The target is a DUF768 domain-containing protein from Devosiaceae: MHDLYGWLNEQNGGIRTYAEFHRKAQQLAREDAENAAILALLGRVAARFVARYEGEPLPVDNASDAVVEFRDLLNKATEITSASDTDKLAFANMVATFDLPGVKTN

The starting design is a 76-residue minibinder: MRFEIRVEKKGDKPSAFIWIYDDDGKQLGAGATQSIDGDVSRVSPVYFNSYDLSDEVEEAAEEAMVEALKENFLNQ

Predicted starting complex, target first:
């Protein structure tokens, strides 16, 4: 979890950032059974953003807004890894319906 | 290979968008960039939405977007 946050902070926030995040989260979920569900849901957030912009340019301002929100989400996910099972479940339920800015356009 | 380019200016941030097609008309990808500080000679890193573009295609696409920005907004 923490390694994904550090990696994300080095990225520019283009569509490829989210595609690569999804791949990394899927791989890490296979290696981290305690956090696998949260990692899979975070990967799904990234995958939905990629799908939203398939075939379309991602405007620079939208990329900036989205990466700020995604970094904040991942920071919270890093903090939740040491939380109670109840708090982890509540976080996972929130992430399960979370969308980055722009995903629900139209 | 064919590029379709759109440019726009909202406030002082000229932006360019590109759609990339192969010779058969299949879309290979898309990308976007934005001028830095309103200077169309300096752009942000190009955000491409495709993993399958070669480095040569990405370089050509970036150059085309920068040229389009200069043609539409530079006036120097």
């Amino acid at each position: 979890m923490h390694d994904l946050y550090g990696w994300l902070n080095e990225q520019n926030g283009g569509i490829r950032t989210y595609a690569e995040f999804h791949r990394k989260a899927q791989q890490l979920a296979r290696e981290d059974a305690e956090n696998a569900a949260i990692l899979a849901l975070l990967g799904r957030v990234a995958a939905r953003f990629v799908a939203r912009y398939e075939g379309e340019p991602l405007p620079v301002d939208n990329a900036s807004d989205a990466v700020v929100e995604f970094r904040d989400l991942l920071n919270k996910a890093t903090e939740i890894t040491s939380a109670s099972d109840t708090d982890k479940l509540a976080f996972a339920n929130m992430v399960a319906t979370f969308d980055l800015p722009g995903v629900k356009t139209n | 290979m064919r590029f379709e380019i759109r440019v726009e200016k909202k406030g002082d941030k000229p932006s360019a968008f590109i759609w990339i097609y192969d010779d058969d008309g299949k879309q290979l990808g898309a990308g976007a960039t934005q001028s830095i500080d309103g200077d169309v000679s300096r752009v942000s890193p190009v955000y491409f939405n495709s993993y399958d573009l070669s480095d040569e295609v990405e370089e050509a696409a970036e150059e085309a977007m920068v040229e389009a920005l200069k043609e539409n907004f530079l006036n120097q």

The site joins two stretches of the target: N12 to R16, and Y53 to A63, where a proline-bearing loop runs between helices. The binder meets them mainly with its strands. Below, target residues are marked as such, and all others belong to the binder. Every structure and binding effect here is computed, so however believable, none is a measurement.

## Round 1

F17 rests against target P57 and P59, while R42, E63 and L74 have no lasting target contact. What does F17Y/R42K/E63K/L74P do?

Prediction: Binding is essentially unchanged, and the starting design stays. Y17 meets the same prolines, suggesting that either aromatic ring suits them. The other three remain off the interface.

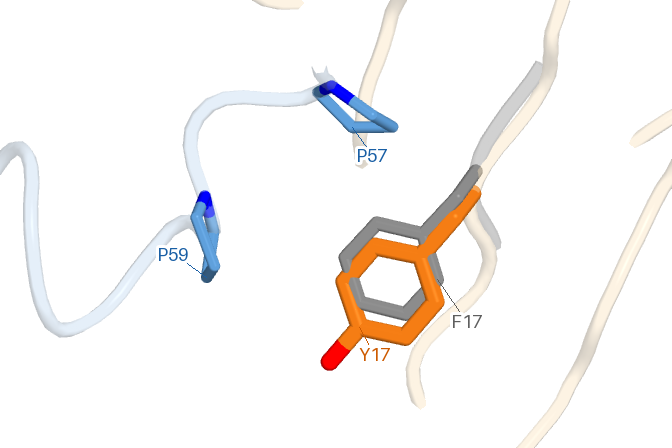
F17Y beside target P57 and P59, with the old side chain gray, the new one orange and target residues blue. Throughout, dashed lines are the polar contacts of just the one model drawn; the description keeps to bonds found in a majority of the models.

## Round 2

On strand 3, L28 lies off the interface and A32 grazes target P57 through V60. How does L28I/A32S fare?

Prediction: It comes out level with the start and is dropped. S32 hydrogen-bonds to the backbone of target L58, perhaps only repaying the cost of taking its hydroxyl out of water.

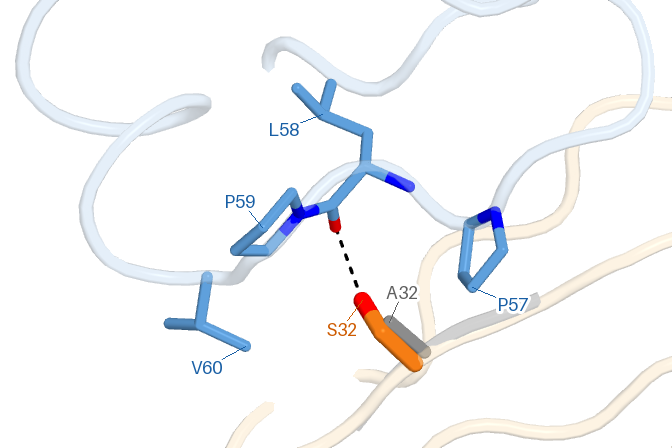
A32S with target P57, L58, P59 and V60.

## Round 3

Loop residue Y51 leans on target R16 and hydrogen-bonds to its backbone, while F17 covers the target prolines. What follows from F17Y/Y51V?

Prediction: Expected affinity holds steady, so neither mutation is kept. Y17 preserves the proline contacts, and V51 touches target R16 without the hydrogen bond, which seems dispensable here.

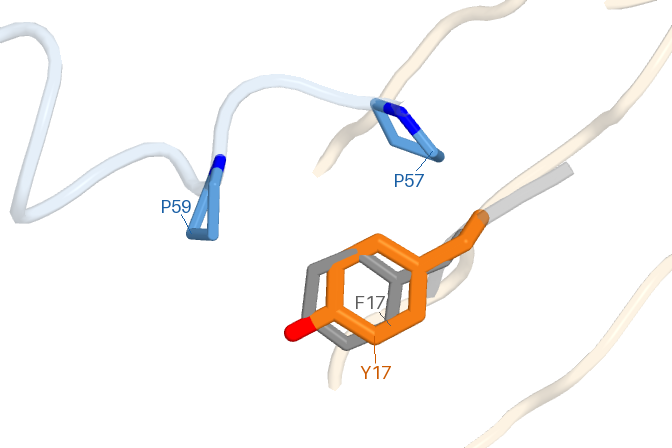
F17Y near target P57 and P59.

## Round 4

Y47, on strand 4, contacts target N12, G14, V60 and A63 and bonds to the target N12 backbone. S15 has no steady partner. What about S15N/Y47L?

Prediction: The pair is predicted to boost binding and becomes the best design so far. L47 retains target N12, G14 and V60, and N15 adds no firm contact. Leucine may fit this patch more comfortably, although the tyrosine's hydrogen bond disappears, as does N49's bond to the target Y53 backbone.

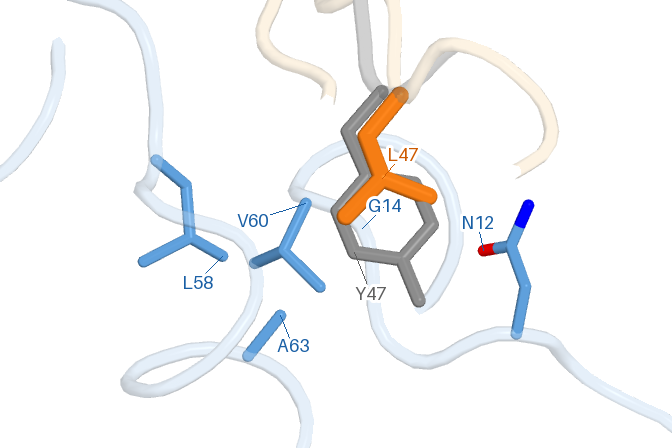
Y47L among target N12, G14, L58, V60 and A63.

## Round 5

F17 covers the target prolines, G31 brushes target P57, and Q34 touches target V60 and bonds to target D61. Y51 lies against target R16. How does F17Q/G31D/Q34F/Y51H compare?

Prediction: It comes out far behind, with no reliable placement on the target. Losing the ring at 17, burying a charge at 31 or removing Q34's hydrogen bond could each contribute.

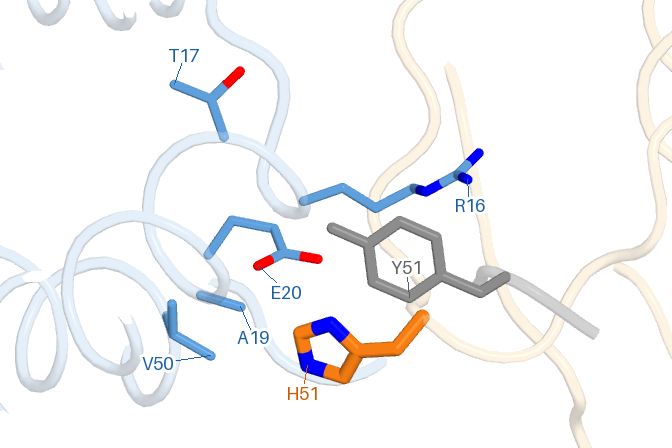
Y51H with target R16, T17, A19, E20 and V50.

## Round 6

G31 and A32 only skim the target loop around P57. What happens with G31A/A32S?

Prediction: This is expected to enhance affinity, and both mutations are carried forward. S32 bonds to the target L58 backbone, while A31 still makes little contact. F48 now meets target R16, and N49 regains its bond to target Y53. Alanine may steady the strand and help serine's bond pay off, but neither mutation is tested alone.

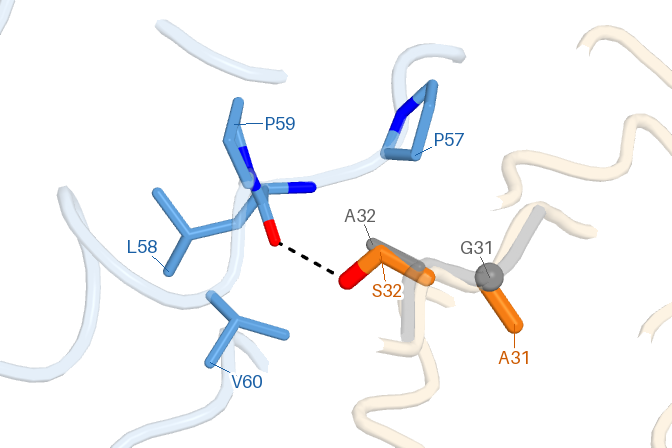
G31A/A32S alongside target P57 through V60.

## Round 7

In the best design so far, K13 forms a salt bridge with target D61, and A30 nestles against target E56 and P57. What does K13N/A30Q bring?

Prediction: It comes out behind. Neutral N13 loses the bridge. Q30 reaches target G55 while Q27 loses its hold there, suggesting that the longer side chain displaces a useful neighbour.

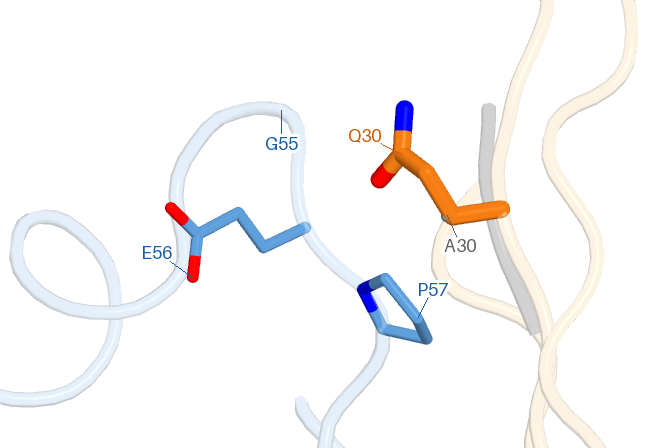
A30Q beside target G55, E56 and P57.

## Round 8

W19 lies against target P57 and hydrogen-bonds to target E56 and the target G55 backbone. S32 bonds to target L58. Where does W19R/S32W land?

Prediction: It falls far behind, and no bound arrangement can be trusted. Arginine probably replaces the broad tryptophan ring poorly, and position 32 may lack room for one.

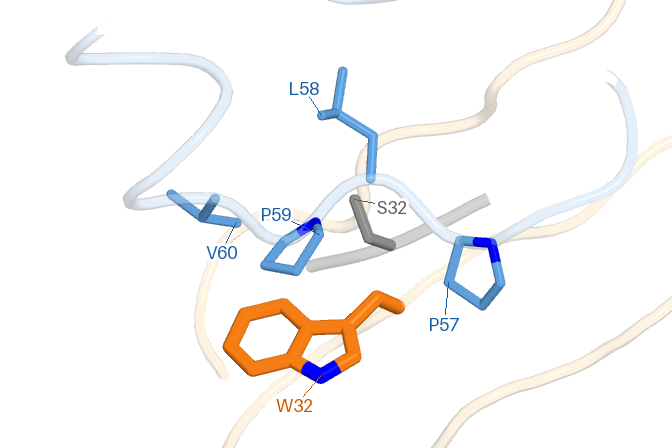
S32W with target P57 through V60.

## Round 9

N49 touches target I15 and bonds to the backbone of target Y53 and E56. S50 bonds to target R16, L47 contacts target N12, G14 and V60, and N15 grazes target V60. What of N15D/L47F/N49I/S50E?

Prediction: The set is predicted to diminish binding sharply. The binder shifts, leaving F47 and I49 with glancing contacts and D15 and E50 with no steady ones. Isoleucine cannot supply asparagine's side-chain hydrogen bonds, one plausible cause among several.

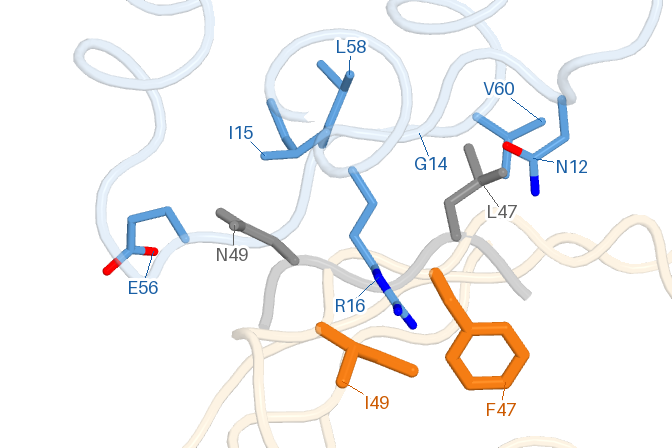
L47F/N49I near target N12, G14, I15, R16, E56 and V60.

## Round 10

K13 pairs with target D61, and A30 touches target E56 and P57. How does K13R/A30S perform?

Prediction: It is expected to reduce affinity. R13 keeps the charge but loses the bridge, and S30 retains only target P57. Side-chain shape may matter at 13, and a nonpolar methyl may suit 30 best.

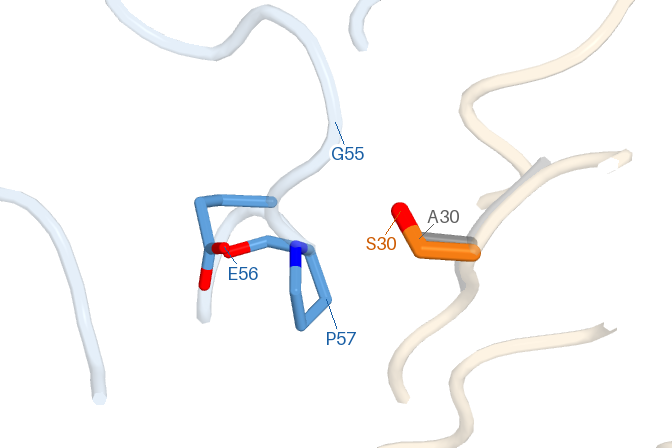
A30S next to target G55, E56 and P57.

## Round 11

T33 lightly touches target V60, and loop residue V46 just reaches target N12. What is the effect of T33F/V46H?

Prediction: The pair comes out well behind, a large loss. Both new side chains remain marginal, but the bridge to target D61 and the bond to target Y53 vanish as N15 and P45 gain contacts. The bulkier residues may disturb the binder's seating indirectly.

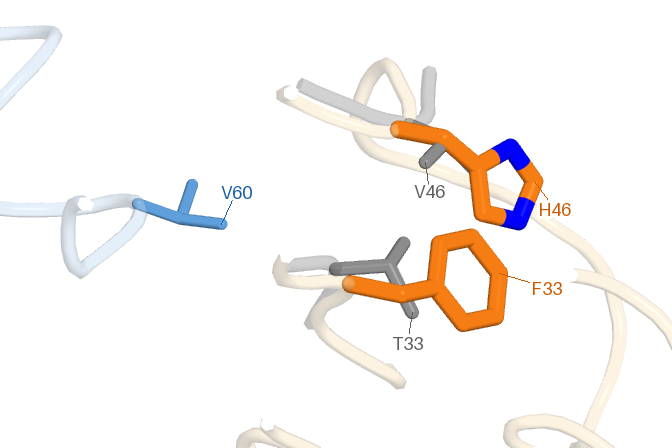
T33F/V46H with target V60.

## Round 12

F48 lies against target R16, and S44 skims target V60. M1 and, by now, Y51 have no steady target contact. What does M1P/S44T/F48W/Y51D do?

Prediction: It comes out ahead, and all four mutations are kept. W48 stays against target R16, and D51's backbone hydrogen-bonds to it; P1 and T44 add no contacts. A larger ring and a nearby negative charge should both suit arginine, though their contributions cannot be separated.

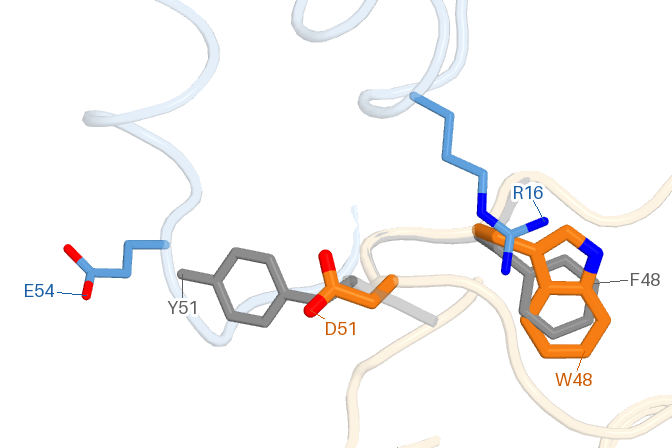
F48W/Y51D with target R16 and E54.

## Round 13

L47 sits against target N12, G14 and V60, and D52 brushes target R16. How does L47K/D52L turn out?

Prediction: A steep drop in affinity is expected. K47 bonds to the target N12 backbone and touches target G14 and A63, but leaves target V60. L52 makes no lasting contact, and N49 and S50 each lose a hydrogen bond. Charging a partly nonpolar patch and removing an acid near arginine may both be costly.

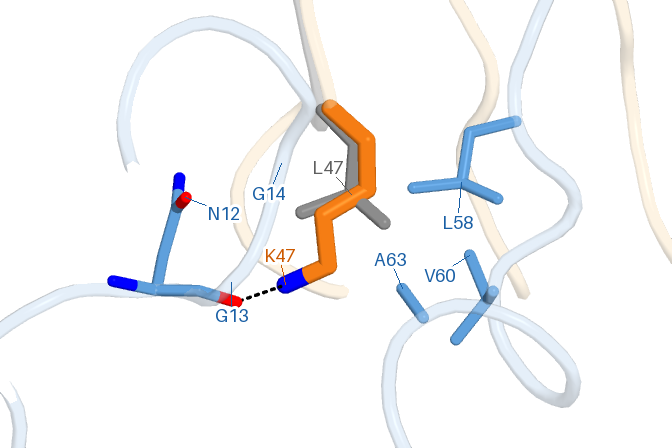
L47K amid target N12, G14, L58, V60 and A63.

## Round 14

T44 grazes target V60, while L47 spans both target stretches. What comes of T44V/L47V?

Prediction: The pair is predicted to diminish binding greatly. V44 settles against target V60, and V47 contacts target L58, V60 and A63 but gives up target N12 and G14. Valine may be too short to span the site, and new backbone bonds from V46 and W48 apparently do not compensate.

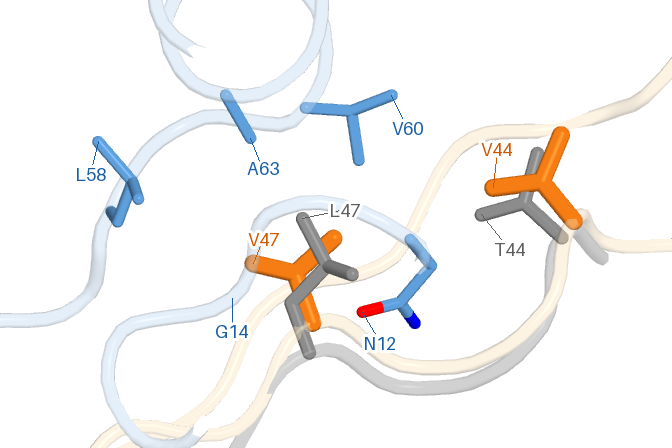
T44V/L47V with target N12, G14, L58, V60 and A63.

## Round 15

F17 covers target P57 and P59, and V46 is at the fringe of target N12. How does F17Y/V46M compare?

Prediction: It comes out behind. Y17 keeps both prolines, but M46 has no steady contact, L47 loses target N12 and G14, and A30 loses target E56. Earlier sets containing F17Y are neutral, making V46M the likelier cause.

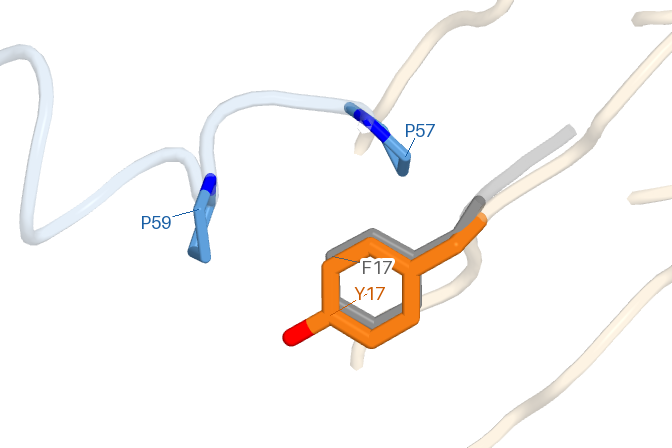
F17Y against target P57 and P59.

## Round 16

T33 skims target V60 and D52 skims target R16, while P1 and helix residue V66 lie off the interface. What about P1M/T33L/D52A/V66I?

Prediction: These mutations are expected to reduce affinity. Their own contacts hardly change and do not explain the result. Elsewhere, W48 gains a backbone bond to target I15, but K13 loses its bridge to target D61, which may matter more.

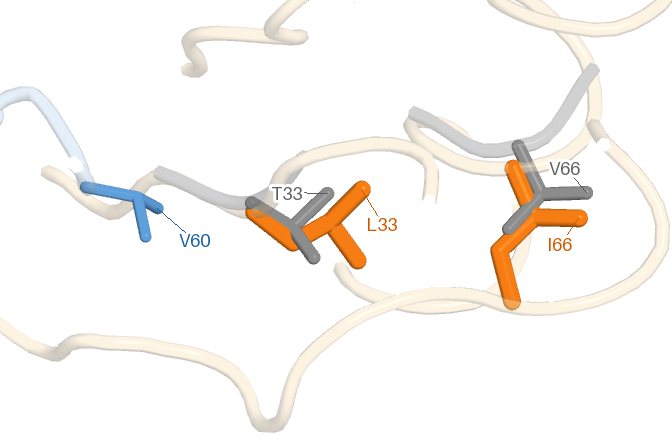
T33L/V66I with target V60.

## Round 17

W19 holds target G55 to P57, L47 contacts target N12, G14 and V60, W48 meets target R16, and N15 brushes target V60. What does N15V/W19Y/L47N/W48Y yield?

Prediction: It comes out far behind, without a dependable model of the complex. Shrinking both tryptophans and making 47 polar probably sacrifices too much nonpolar contact.

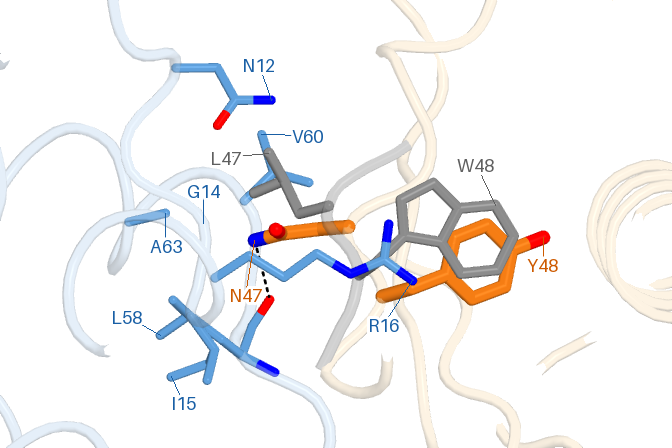
L47N/W48Y near target N12, G14, I15, R16 and V60.

## The resulting design

The best design overall comes from round 12 and carries M1P/S15N/G31A/A32S/S44T/Y47L/F48W/Y51D. It comes out far ahead of the start in the prediction, with a confidently modelled interface.

Its sequence is: PRFEIRVEKKGDKPNAFIWIYDDDGKQLGAASTQSIDGDVSRVTPVLWNSDDLSDEVEEAAEEAMVEALKENFLNQ

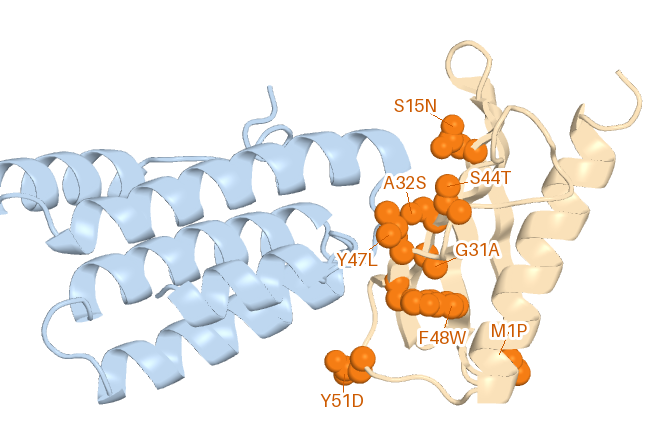
The final complex, with the target pale blue, the binder pale orange and side chains that differ from the start as orange spheres.

Along the target's proline loop, the predictions favor aromatic rings at 17 and 19 beside small residues at 30 to 32. Q27, S32 and N49 supply polar side chains for the target's exposed backbone. Leucine is the preferred residue tried at 47, linking target N12 and G14 with target V60.

The target's charges are best met by complementary partners: K13 and Q34 for target D61, and W48, S50, the D51 backbone and acidic E58 for target R16.

The predictions disfavor sets that put charged, polar or shorter side chains at 47, add substantial bulk at 30 to 33 or 46, remove the acid at 52, or break the K13 bridge or both of N49's hydrogen bonds. Because the mutations come in groups, each single-position preference remains an inference.